# Mutating a minibinder against a bacterial N-acetyltransferase domain-containing protein

The target, a bacterial N-acetyltransferase domain-containing protein: MDETITCTWRDPLTDEEMVGLVRSHGGDAVAGWWDKVRTHSLGWVAARDGDGLLVGFVNVAWDGQDHAFLLDTKTRGSHQHRGIGTAVVQVAAAHARAAGCEWLHVDFEPHLRDFYFTACGFRPTDAGLIHLHSTP

The starting minibinder, 71 residues long: MSAFERRLAERAAEHEKELGPEIMARVVDATLQFAGNQLANADDGLSEEEIERLSFRLYADIIADLRERLQ

The binder's second and third helices lie against a target helix bearing Gln90, Val91, Ala94, His95, Arg97 and Ala98, a mix of small nonpolar and larger polar side chains. The third helix also meets the target's strand around Cys7 and Thr8, and Arg10 in the following loop.

All structures and binding outcomes here are computed rather than measured. Each variant mutates the incumbent, the best binder design so far, and is compared with it.

## A30R

Problem: Binder Ala30, in helix 2, rests against target Ala94. What is the predicted effect of A30R on binding?

Solution: Negative, so Ala30 stays. The variant cannot be placed reliably on the target. Arginine is probably too bulky for a spot where two methyl groups meet.

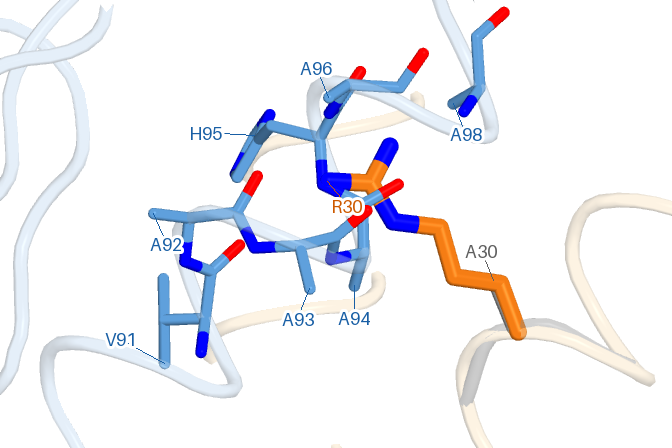
A30R, overlaid on the incumbent's pose near target Ala94 and Ala98, with the old side chain gray, the new one orange and target residues blue. Throughout, dashed lines are the polar contacts of just the one model drawn; a bond that most other predictions lack is treated as absent in the text.

## I62D and D65M

Problem: In binder helix 3, Ile62 touches target His95 and Ala98, while Asp65 forms a salt bridge with target Arg10. Could you say whether I62D with D65M is expected to favor binding?

Solution: No, the pair is strongly unfavorable and is dropped. No dependable complex emerges. Putting charge on a nonpolar contact or removing the salt bridge could each be responsible.

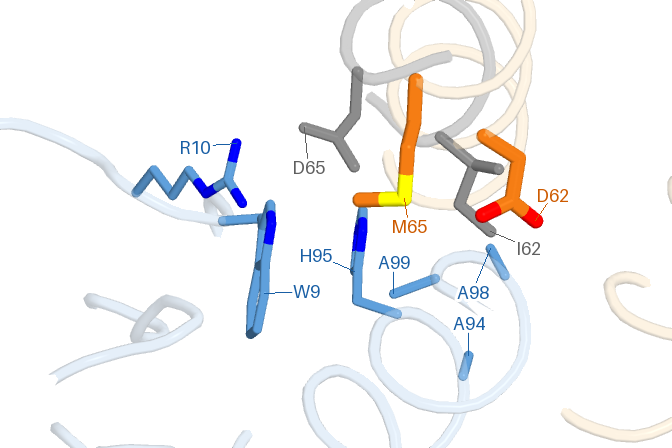
I62D and D65M with target Trp9, Arg10, His95 and Ala98.

## D61I and I62V

Problem: Binder Asp61 grazes target Cys7, Thr8, Trp9 and His95, and its neighbor Ile62 contacts target His95 and Ala98. How would you characterize the modelled outcome of D61I with I62V?

Solution: Greatly impaired binding, and the incumbent stands. The binder's placement is uncertain. Isoleucine may fit poorly at 61, or the shorter valine may leave a gap at 62.

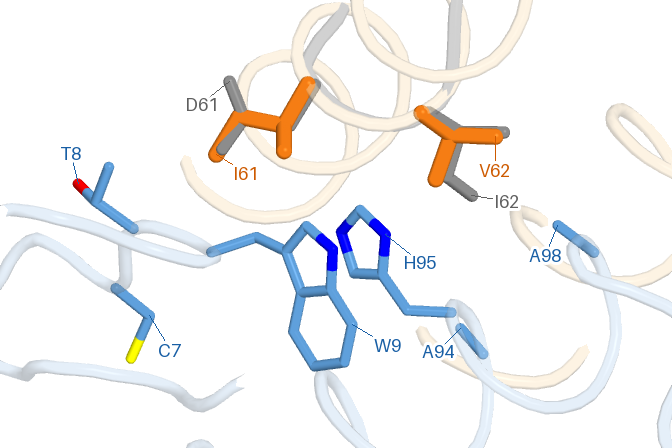
D61I and I62V, overlaid on the incumbent's pose near target Trp9, His95 and Ala98.

## D61Y

Problem: Binder Asp61 only skims the target's strand and His95. True or false: D61Y is predicted to favor binding?

Solution: False; it is predicted to disfavor binding and is discarded. Without a trustworthy pose the cause is unclear, but there may be too little room for an aromatic ring.

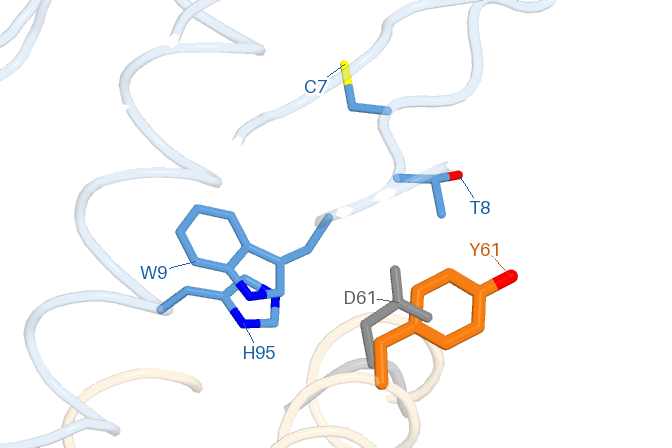
D61Y with target Cys7, Thr8, Trp9 and His95.

## L58T and I62Q

Problem: Binder Leu58 lies against target Val91 and Ala94. One turn along, binder Ile62 meets target His95 and Ala98. Does L58T with I62Q strengthen predicted binding?

Solution: No, it gets weaker, and neither mutation is kept. The new contacts cannot be assigned reliably. Both replacements are more polar, which plausibly erodes a hydrophobic patch.

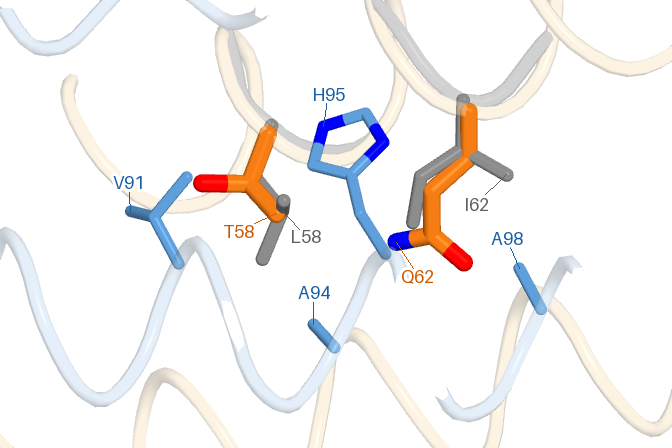
L58T and I62Q, overlaid on the incumbent's pose near target Val91, Ala94, His95 and Ala98.

## F34Y

Problem: Binder Phe34, in helix 2, presses against target Gln90 and Val91. What is the computed effect of F34Y on binding?

Solution: Strongly positive, and this variant becomes the incumbent. Tyr34 touches the same residues, but the binder shifts. Its Arg26 now hydrogen-bonds to the backbone of target Ala98 and meets Gly100, and its Asp65 hydrogen-bonds to target Trp9. Binder Gln38 leaves target Ala87, and binder Arg53 leaves target Thr4 and Ile5. The added hydroxyl has no evident partner, so the benefit may come from this repositioning.

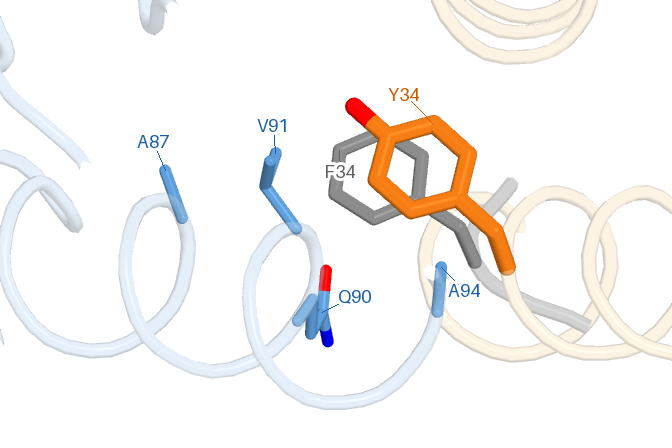
F34Y with target Ala87, Gln90, Val91 and Ala94.

## N37E and D65E

Problem: Binder Asn37, in helix 2, touches target Gln90. Binder Asp65 rests on and hydrogen-bonds to target Trp9, and pairs with target Arg10. Is N37E with D65E a favorable change for predicted binding?

Solution: No, it is highly unfavorable and is not adopted. Glu37 still touches Gln90. Glu65 lies against Trp9 and Arg10 and keeps the salt bridge, but loses the hydrogen bond. Extra length at 65 or new charge at 37 could be the cause.

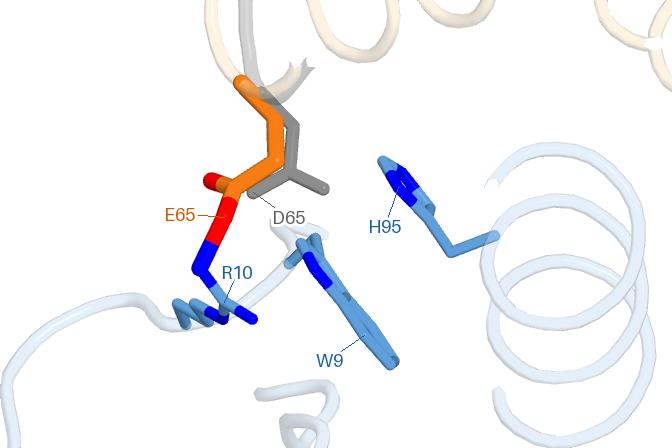
D65E with target Trp9, Arg10 and His95.

## Y34F and Q38A

Problem: Binder Tyr34 sits against target Gln90 and Val91, while Gln38, a turn further along, just brushes Gln90. What binding outcome is expected from Y34F with Q38A?

Solution: Severely impaired binding, so the incumbent remains. No convincing pose is found. Undoing F34Y probably explains much of the loss, though Q38A may contribute.

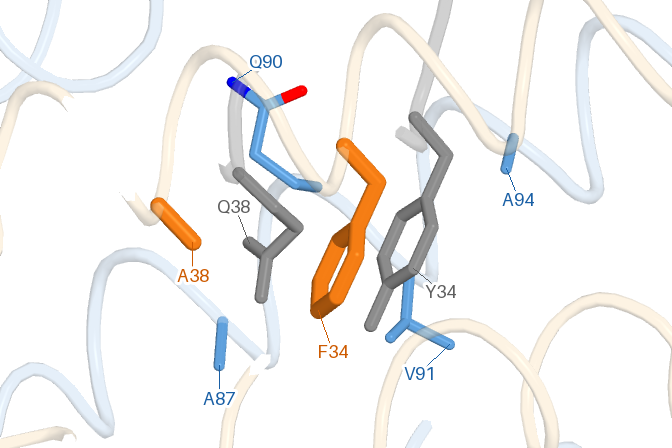
Y34F and Q38A with target Ala87, Gln90 and Val91.

## V27L and D65E

Problem: Binder Val27, in helix 2, has no consistent target contact, whereas Asp65 engages target Trp9 and Arg10. True or false: V27L with D65E would favor modelled binding?

Solution: False; the pair strongly disfavors it and is set aside. The binding geometry is unresolved. Both variants containing Glu65 fare badly, which casts suspicion on the longer acid, but neither tests it alone.

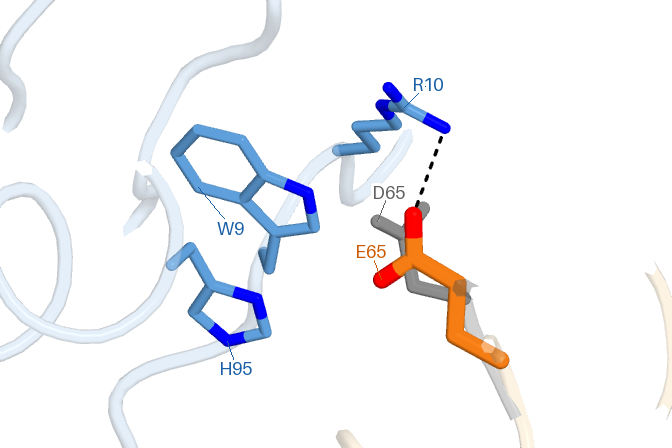
D65E beside target Trp9, Arg10 and His95.

## L66G

Problem: Binder Leu66, in helix 3, makes no lasting contact with the target. Does L66G strengthen computed binding?

Solution: No, it weakens, and Leu66 is retained. Gly66 also lacks a stable contact. Binder Arg26 gains packing against target Ala98, but binder Tyr34 leaves target Val91 and binder Asp65 loses its hydrogen bond to target Trp9. Flexible glycine may loosen the helix that positions Asp65.

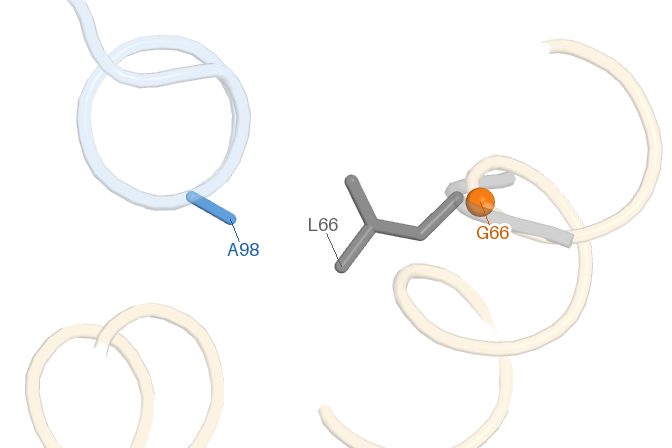
L66G with target Ala98.

## E48L and D61S

Problem: In binder helix 3, Glu48 has no regular target partner and Asp61 only grazes target His95. What is the predicted effect of E48L with D61S?

Solution: Positive, and both mutations join the incumbent. Ser61 hydrogen-bonds to His95, Leu48 gains no partner, and binder Arg69 no longer sits near the like-charged target Arg10. A small hydroxyl side chain may fit where bulkier tyrosine and isoleucine seemingly do not, although the contribution of E48L cannot be separated.

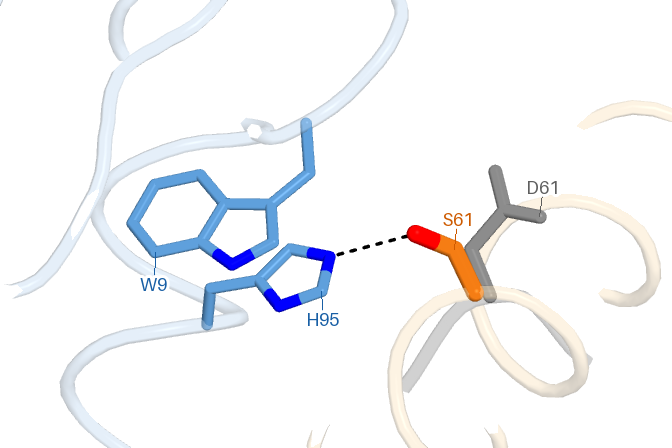
D61S with target Trp9 and His95.

## A35Y and N37F

Problem: In binder helix 2, Ala35 lacks a stable target contact and Asn37 now only skims target Gln90. Would you expect A35Y with N37F to be favorable for binding?

Solution: Yes, the prediction is favorable, and both are carried forward. Phe37 nestles against target Thr86, Gln90 and Cys120, while Tyr35 finds no consistent partner. The ring's broader packing may outweigh the loss of the salt bridge between binder Asp65 and target Arg10, but neither mutation is tested alone.

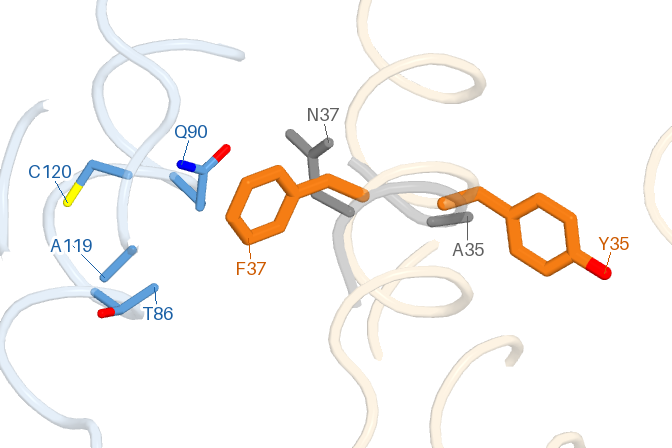
A35Y and N37F with target Thr86, Gln90, Ala119 and Cys120.

## F37Y and I62E

Problem: Binder Phe37 covers target Thr86, Gln90 and Cys120, and binder Ile62 covers target Ala94, His95 and Ala98. How would you characterize predicted binding after F37Y with I62E?

Solution: Greatly impaired, and the incumbent holds. No reliable complex is obtained. Burying an acid at 62 is a likely cost, echoing the I62D variant, though the hydroxyl at 37 could also interfere.

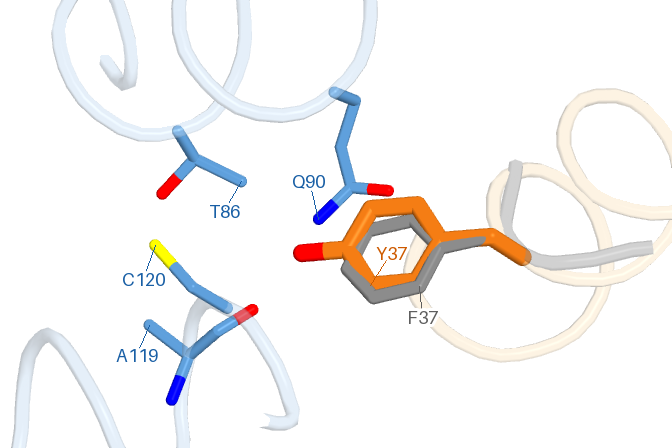
F37Y, overlaid on the incumbent's pose near target Thr86, Gln90 and Cys120.

## H15L

Problem: Binder His15 lies in helix 1, away from the interface. True or false: H15L is expected to favor binding?

Solution: False; predicted binding is essentially unaffected, and His15 stays. Leu15 makes no contact either, presumably being too distant to matter.

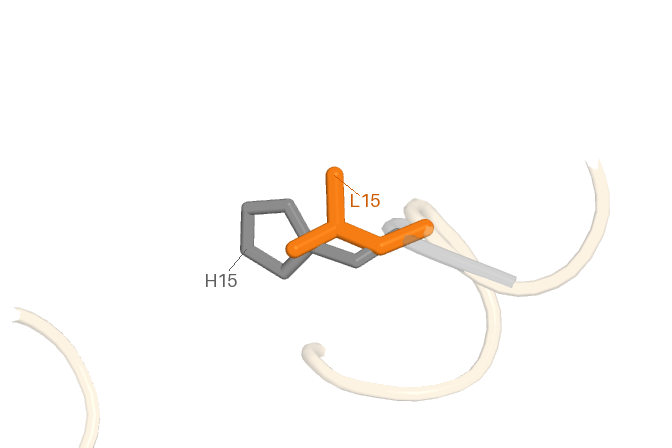
H15L, with no target residue close enough to draw.

## L70A

Problem: Binder Leu70, near the end of helix 3, does not engage the target. Does L70A strengthen modelled binding?

Solution: No, it stays about the same, and the incumbent is unchanged. Ala70 is also clear of the target, and alanine probably preserves the helix.

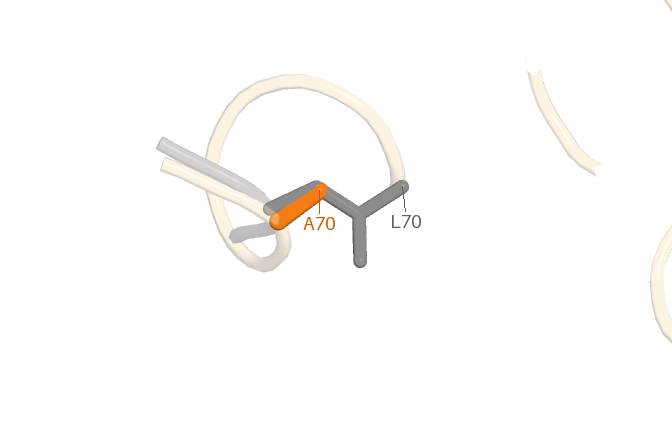
L70A, with no target residue in range.

## L46D

Problem: Binder Leu46, in the loop between helices 2 and 3, touches target Gly83 in the starting design but has no regular partner in the incumbent. What is the computed effect of L46D on binding?

Solution: Neutral, so it is not kept. Asp46 finds no partner either, and its charge is probably accommodated by solvent.

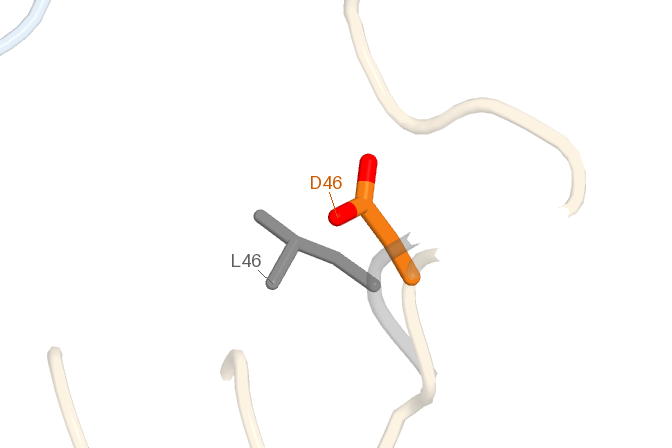
L46D, with no target residue near enough to show.

## The resulting design

The best design carries F34Y, A35Y, N37F, E48L and D61S, and is predicted to bind far better than the start, with a confidently modelled interface.

Its sequence: MSAFERRLAERAAEHEKELGPEIMARVVDATLQYYGFQLANADDGLSLEEIERLSFRLYASIIADLRERLQ

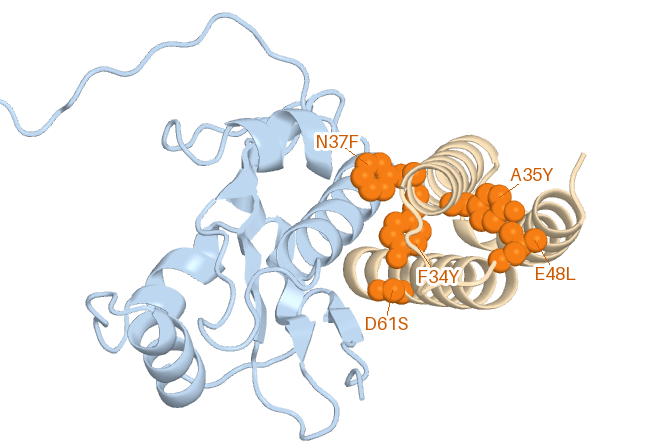
The whole final complex, with the target pale blue, the binder pale orange and side chains that differ from the start as orange spheres.

## What this target wants from a binder

On binder helix 2, the predictions favor tyrosine at 34 against target Gln90, the only gain traced to a single mutation. They also favor phenylalanine at 37 over target Thr86, Gln90 and Cys120, introduced together with Tyr35. Binder position 30 appears to need a small side chain against target Ala94, Arg97 and Ala98. Nearby, binder Arg26 hydrogen-bonds to the target backbone, while binder Asp29 forms a salt bridge with target Arg97 and binder Gln33 leans on that arginine; these three are untested by mutation.

On binder helix 3, the predictions favor nonpolar Leu58 and Ile62 around target Ala94, flanked by hydrogen bonds: binder Arg57 to target Thr8 and the Cys7 backbone, a small polar Ser61 to target His95, and a short acidic Asp65 to target Trp9. The salt bridge to target Arg10 appears dispensable.

The predictions argue against bulk at binder positions 30 and 61 and against glycine at 66. Polar replacements at 58 or 62 and longer side chains at 65 also look unfavorable, though that evidence comes only from paired mutations. The changes tried at 15, 46 and 70, away from the interface, make little predicted difference.